# Mutating a nanobody against a Sodalis ankyrin repeat protein

## The starting design

The starting design is a 124-residue nanobody whose three CDR loops rest against helices and loops of an ankyrin repeat domain-containing protein from Sodalis. The target sequence may represent just one domain of that protein.

Target: MTIQILLNHNDIDINRGDQLGFTPLMRAAQGNHHAAIAELLTHPAIAINLRNISGMSALSLAVERGHTEAVQQLLSVAGVTIQQRDNAGRTPLTLAQHGRHPRIAALLERYAADAAVPR

Starting nanobody: DVQLVESGGGLVHPGGSLRLSCAASGRTIRRYGMGWFRQAPGKDREFVAAIRIFLGTTYYADSVQGRFTISRDNDKNSVYLQMNSLKPEDTAVYYCAAAERYIRRMTEEQFDYWGRGTQVTVSS

Co-folded model of the target and the binder:
């Protein structure tokens, strides 16, 4: 089922998870489908921080797979969280470090530093 | 909520330059898409320039490419529009806008917060 069909129906739940809790955004992020990610992220109802049955978000899945472009897209949205732990206690940063994705680790560290600026 | 205040508008001769500023308050813009739109008298509001603050990626309308530069200053929670080689056709009210969602198509619909605008007049 294509992402385009889902986006054309207002009564379709864009955030509907499958039996493993994978939403369309999670699948697009895991597969580095950057056009699908962009389309989904423009939708006003998109819930970017949902977690599948393993506790992984779309960001966690993109990080685990080393998909730098998908990570950049997800980090371009104001509401994305980078501190969620999956069911194994791993954050996106530890996933990037364990997977040896240094560009992704640097992006996550920069994003965290931007969020921590005191007011 | 993000509040946006534009400044730097004014009267300038053709070929001149102006720098518009958009100061944001309420929230940091570091994770937002920020943009400038303009509306000339009797015309629809049109896209001018945008920047994805986190990545620094910039976008320009064809009519301003090479003449205008959008930039960010995260320390001052601000974006700027440097406008060079100004033409009478650039005369408009310029609006700063901010998007929480991913900006893709550079349309008004993509932006959630808007300033009140600042007038730019390019006249002999």
């Amino acid at each position: 089922m294509t992402i385009q069909i889902l986006l054309n129906h207002n009564d379709i739940d864009i955030n509907r998870g499958d039996q493993l809790g994978f939403t369309p955004l999670m699948r697009a992020a895991q597969g580095n489908h950057h056009a699908a990610i962009a389309e989904l992220l423009t939708h006003p109802a998109i819930a970017i921080n949902l977690r599948n049955i393993s506790g992984m978000s779309a960001l966690s899945l993109a990080v685990e797979r080393g998909h730098t472009e998908a990570v950049q897209q997800l980090l371009s949205v104001a509401g994305v969280t980078i501190q969620q732990r999956d069911n194994a206690g791993r954050t996106p940063l530890t996933l990037a470090q364990h997977g040896r994705h240094p560009r992704i680790a640097a992006l996550l560290e920069r994003y965290a530093a931007d969020a921590a600026v005191p007011r | 909520d993000v509040q946006l205040v534009e400044s730097g508008g004014g009267l300038v001769h053709p070929g001149g330059s102006l720098r518009l500023s958009c100061a944001a308050s309420g929230r940091t813009i570091r994770r937002y898409g920020m943009g400038w739109f303009r509306q000339a008298p009797g015309k629809d509001r049109e896209f001018v320039a945008a920047i994805r603050i986190f990545l620094g990626t910039t976008y320009y309308a064809d009519s301003v490419q090479g003449r205008f530069t959008i930039s960010r200053d995260n320390d001052k929670n601000s974006v700027y529009l440097q406008m060079n080689s100004l033409k009478p056709e650039d005369t408009a009210v310029y609006y700063c806008a901010a998007a929480e969602r991913y900006i893709r198509r550079m349309t008004e619909e993509q932006f959630d917060y808007w300033g009140r605008g600042t007038q730019v007049t390019v006249s002999s």

Residues are numbered sequentially along each chain, without an antibody numbering scheme. In CDR1, R30 lies against target D114 and V117, R31 meets A78, Y111 and A115, and Y32 also touches A78. In CDR2, F54 nestles against target L75, R110 and Y111, and L55 covers Q72. CDR3 runs from target A78 across S76 and Q73 to the stretch between A38 and P44, where the nanobody's R104 and R105 form salt bridges with E39.

All structures and binding effects here are computed estimates that await experimental testing. Each step mutates the current lead, the best design so far, and is compared with it.

## Step 1: R27F and F54I

Combining R27F in CDR1 with F54I in CDR2 is predicted to weaken binding sharply. R27 only grazes target R119, whereas F54 has a hydrophobic seat and a backbone hydrogen bond to target R110. Isoleucine may fill that seat poorly, but the variant has no reliable pose and the mutations cannot be separated.

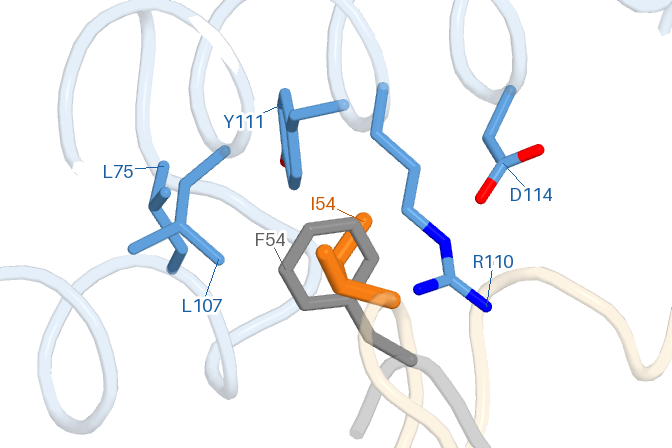
F54I beside target L75, L107, R110, Y111 and D114, with the old side chain gray, the new one orange and the target's residues blue. Dashes in these pictures mark polar contacts in a single prediction; the discussion ignores those that don't recur across predictions.

## Step 2: F54Y and Q110N

With F54Y and the CDR3 mutation Q110N, the design underperforms heavily in silico. The nanobody's Q110 merely brushes target T42, while tyrosine adds a hydroxyl to a ring in largely nonpolar surroundings. That may be the costlier change, although no dependable pose shows it.

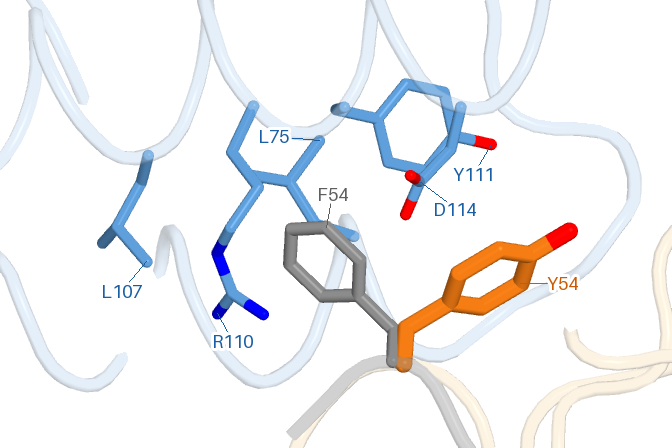
F54Y laid onto the earlier design's pose, near target L75, L107, R110, Y111 and D114.

## Step 3: T28N and F54R

Computed binding goes far down with T28N in CDR1 and F54R. T28 is marginal, just reaching target R119. Arginine at 54 would replace the aromatic ring with a positive charge beside target R110, a plausible but unproven reason why the complex is no longer placed with confidence.

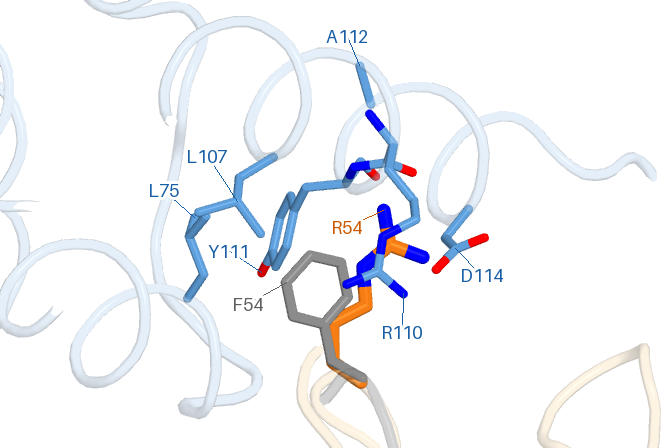
F54R laid onto the earlier design's pose, near target L75, L107, R110, Y111 and D114.

## Step 4: L55D and Y102H

The pair L55D and Y102H is greatly inferior by the score. L55 covers target Q72, and Y102 in CDR3 spreads over target A38, L41, Q73 and S76. Both replacements are smaller and more polar, so either could sacrifice packing; their own contacts remain uncertain.

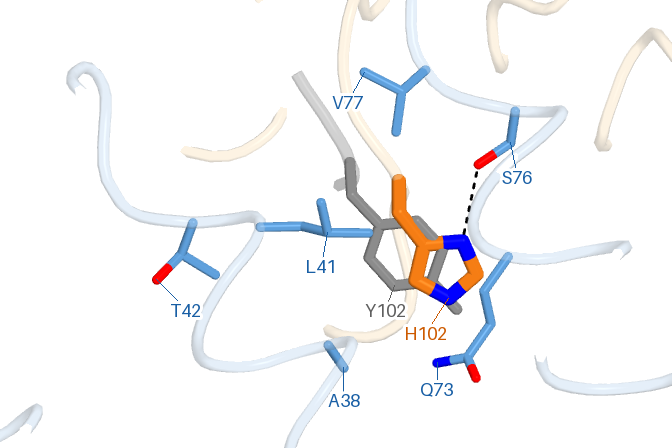
Y102H among target A38, L41, T42, Q73, S76 and V77.

## Step 5: R30Y

R30Y makes the modelled interaction much weaker. The flexible arginine lies along target D114 and V117, and a rigid aromatic ring may not fit there. Without a trustworthy pose, this remains an inference.

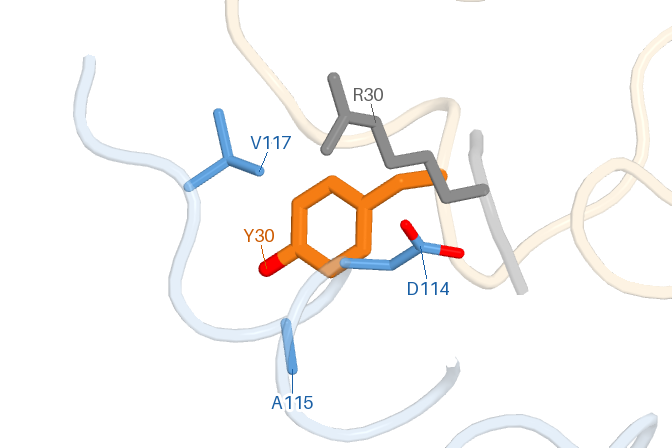
R30Y beside target D114, A115 and V117.

## Step 6: R104L

R104L outperforms the starting design in silico and becomes the current lead. Leucine gives up the salt bridge to target E39 but stays against A38 and E39 and reaches T42. Nonpolar contact with this helix face seems worth more than the charge pair. An unfavorable proximity between the nanobody's framework R72 and target R110 also disappears.

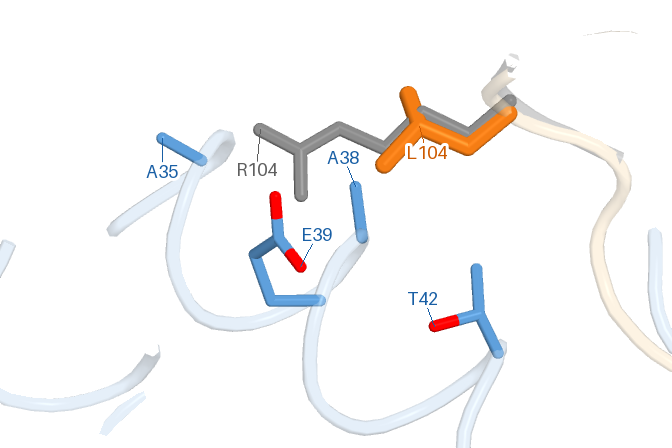
R104L beside target A35, A38, E39 and T42.

## Step 7: R31H and L104P

Together, R31H and L104P send computed binding steeply down, leaving no credible pose. In the current lead, R31 touches target A78, Y111 and A115 and shares a backbone hydrogen bond with A78. Histidine shortens its reach, while proline constrains CDR3 and removes the leucine lying on target A38, E39 and T42. Either could be responsible.

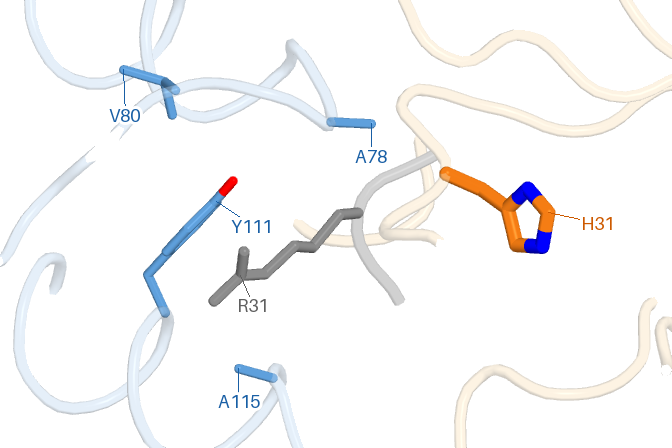
R31H laid onto the earlier design's pose, near target A78, V80, Y111 and A115.

## Step 8: L55Q

L55Q is predicted to weaken binding greatly. Where leucine sits firmly against target Q72, glutamine only skims Q72, L107 and R110, and the neighboring F54 loses its backbone hydrogen bond to target R110. A nonpolar side chain at 55 appears to help seat CDR2.

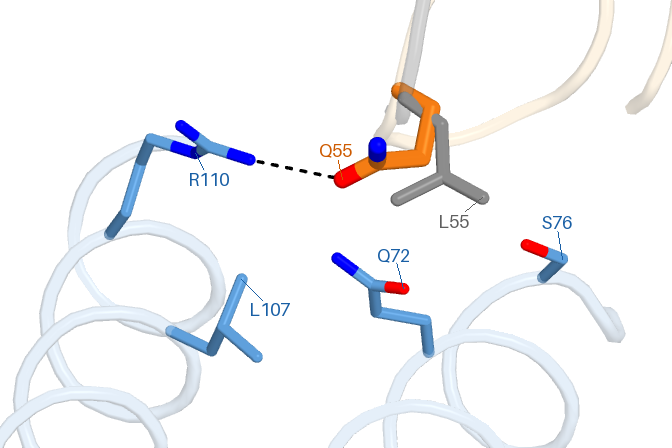
L55Q near target Q72, S76, L107 and R110.

## Step 9: R31G and E100K

With R31G and the CDR3 mutation E100K, the modelled interaction gets stronger, and both are carried forward. Glycine gives up arginine's packing but forms backbone hydrogen bonds with target V77 as well as A78. K100 keeps its backbone bond to A78 and now also leans on it.

The nanobody's R30 trades a salt bridge with target D114, present in the previous lead, for contact with Y111 and A115 and a hydrogen bond to the Y111 backbone. Removing a side chain may let CDR1 settle closer, but neither mutation can be credited alone.

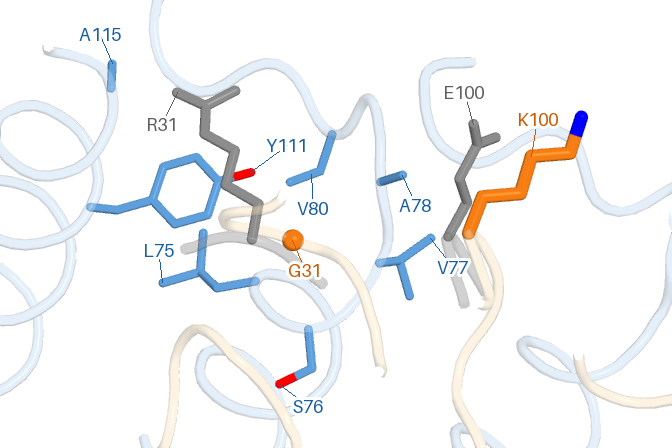
R31G and E100K with target L75, S76, V77, A78, V80, Y111 and A115.

## Step 10: G31S and L55K

G31S with L55K underperforms by a wide margin in silico, and the pose becomes uncertain. Serine adds a side chain where the backbone approaches target V77 and A78, and lysine puts a charge where leucine covers Q72. Step 8 suggests that losing leucine could suffice.

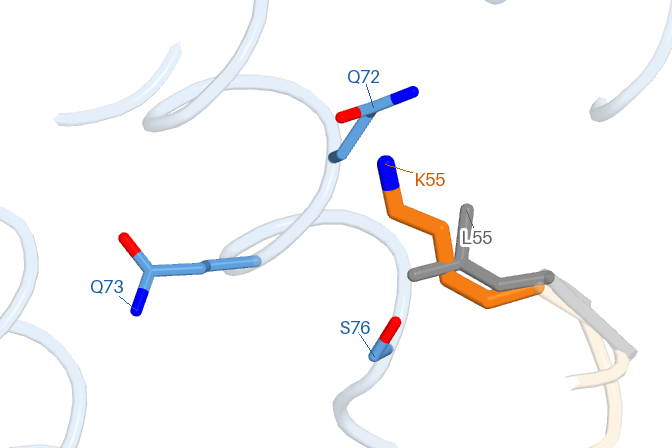
L55K laid onto the earlier design's pose, near target Q72, Q73 and S76.

## Step 11: G31H

G31H is inferior by the score. Histidine gains contact with target A78, Y111 and D114 but loses the backbone bond to V77. The nanobody's R30 withdraws from target Y111 and A115 and returns to D114 and V117. The added bulk apparently undoes the CDR1 arrangement of step 9.

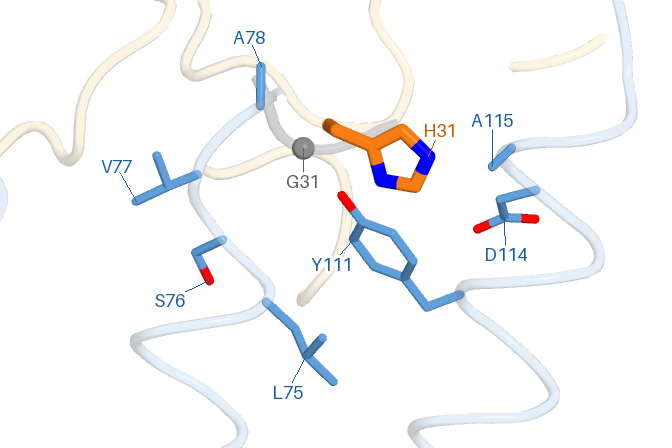
G31H among target L75, S76, V77, A78, Y111, D114 and A115.

## Step 12: R30I

Computed binding goes up with R30I, which joins the current lead. Isoleucine cannot make arginine's hydrogen bond to the target Y111 backbone, yet retains contact with Y111, D114 and A115, and the nanobody's framework N77 now reaches target R119. A compact hydrophobic group seems to suit this helix surface. Tyrosine in step 5 is bulkier, though it is also tested in a different background.

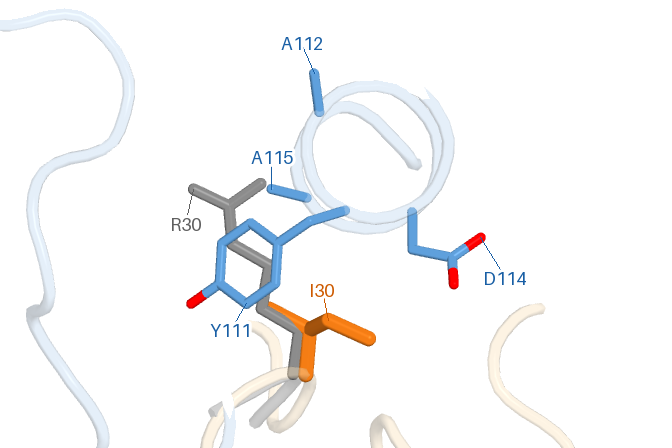
R30I beside target Y111, A112, D114 and A115.

## Step 13: K100G

For K100G, the modelled interaction gets far weaker, with no reliable placement of the nanobody. Lysine both rests on target A78 and bonds to it through the backbone. Glycine can still offer that bond but has no side chain, and the contacts do not establish why the penalty is so large.

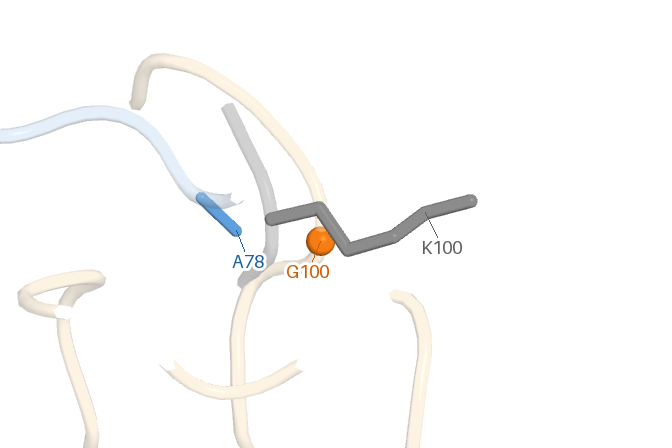
K100G laid onto the earlier design's pose, near target A78.

## Step 14: G31R

The reversion G31R underperforms severely in silico and yields no convincing pose. Arginine is accommodated here in the starting design, so the effect probably depends on context. With I30 and K100 present, it may crowd the backbone's approach to target V77 and A78.

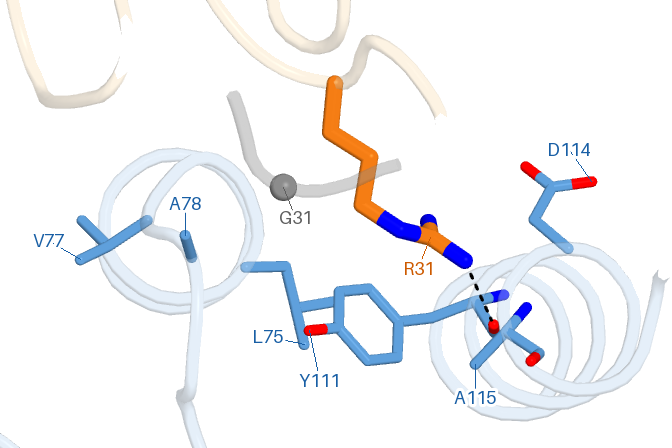
G31R among target L75, V77, A78, Y111, D114 and A115.

## Step 15: L55R and Y102R

L55R and Y102R together are predicted to weaken binding markedly. They put long, charged chains in place of the leucine on target Q72 and the tyrosine spanning A38, L41, Q73 and S76, which in the current lead also bonds to the L41 backbone. These uncharged surfaces offer arginine little compensation, but the uncertain pose cannot apportion the loss.

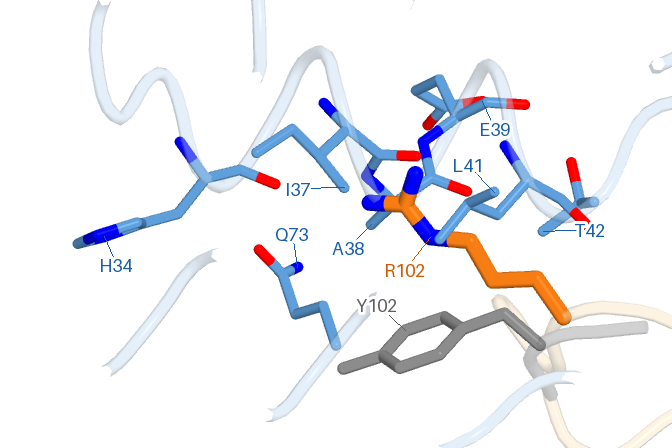
Y102R laid onto the earlier design's pose, near target A38, E39, L41, T42 and Q73.

## Step 16: F54Y

On its own, F54Y is far inferior by the score. Phenylalanine sits among target L75, L107, R110 and Y111, whereas tyrosine only grazes S76 in a shifted pose, and the nanobody's R101 loses its packing against target T42. The site seems unable to accommodate even an added hydroxyl.

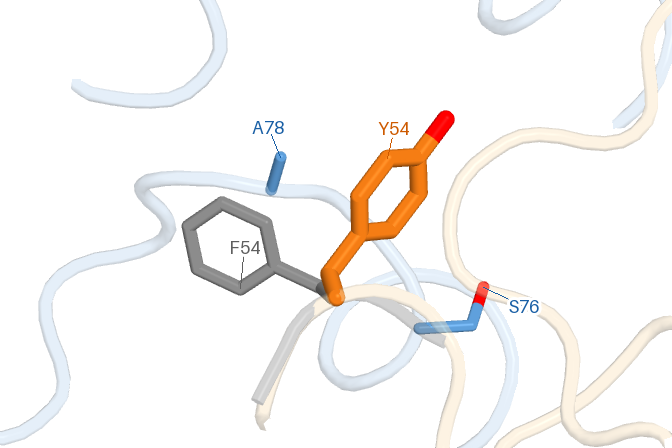
F54Y with the old binder laid onto the new pose, near target S76 and A78.

## Step 17: K100G and Q110E

K100G combined with Q110E is predicted to strengthen binding, and the pair is carried forward. G100 keeps the backbone bond to target A78, while E110 makes no lasting target contact where glutamine brushes T42. Y102 gains contact with target V77, but G31 loses its bond to A78 and R101 its packing against T42.

Since K100G alone is strongly unfavorable in the same lead, Q110E makes the difference in that background. The contacts do not explain how, and Q110E is not tested alone.

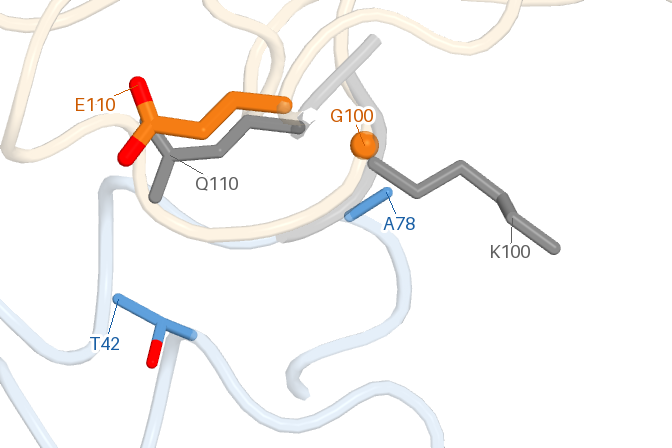
K100G and Q110E with target T42 and A78.

## Step 18: G26L

Computed binding falls a long way with G26L in CDR1. Glycine just reaches target R119, leucine finds no steady partner, and G31 loses its backbone bond to target V77. Glycine may permit a loop conformation that leucine disfavors.

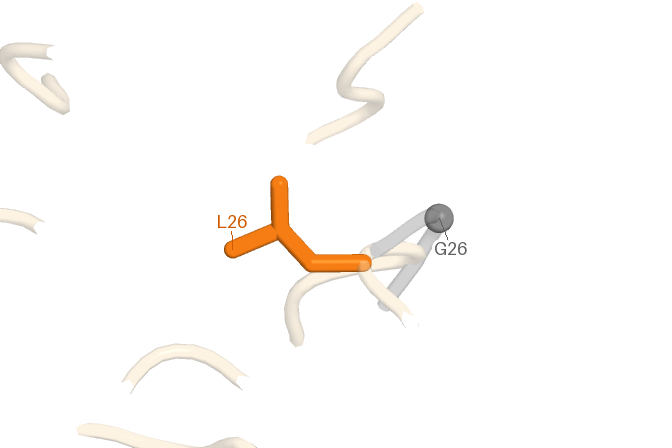
G26L, with no target residue close enough to be drawn.

## The final design

The best design comes from step 17 and carries R30I, R31G, E100G, R104L and Q110E relative to the start. It far outperforms the starting design in silico, with a confidently predicted interface that includes framework D75 against target V117 and framework K76 against target D114.

Final nanobody: DVQLVESGGGLVHPGGSLRLSCAASGRTIIGYGMGWFRQAPGKDREFVAAIRIFLGTTYYADSVQGRFTISRDNDKNSVYLQMNSLKPEDTAVYYCAAAGRYILRMTEEEFDYWGRGTQVTVSS

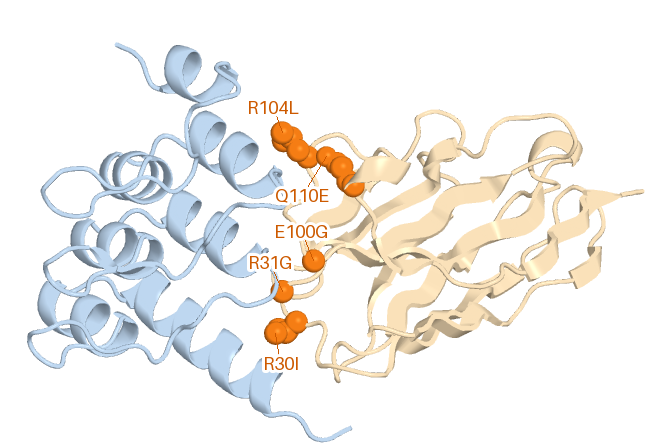
The whole final complex, with the target pale blue, the binder pale orange and side chains that differ from the start as orange spheres.

## What this target wants from a binder

The predictions favor well-fitted nonpolar side chains on the target's helices: phenylalanine at nanobody position 54 against L75, L107, R110 and Y111, leucine at 55 over Q72, isoleucine at 30 along Y111, D114 and A115, and leucine at 104 on A38 and T42. Y102 spans a broad patch around target L41 and S76, although its replacements are only tested alongside mutations at 55. R101 bonds to the target T42 backbone, and R105 retains the salt bridge to E39.

At the target's V77–A78 loop, the predictions favor backbone hydrogen bonds from nanobody positions 31 and 100. Glycine suits 31 in the later leads, while glycine at 100 is favored only together with E110.

They disfavor a hydroxyl on the ring at 54, polar or charged replacements at 55, tyrosine at 30, renewed bulk at 31 and leucine in place of G26, even though that glycine scarcely meets the target.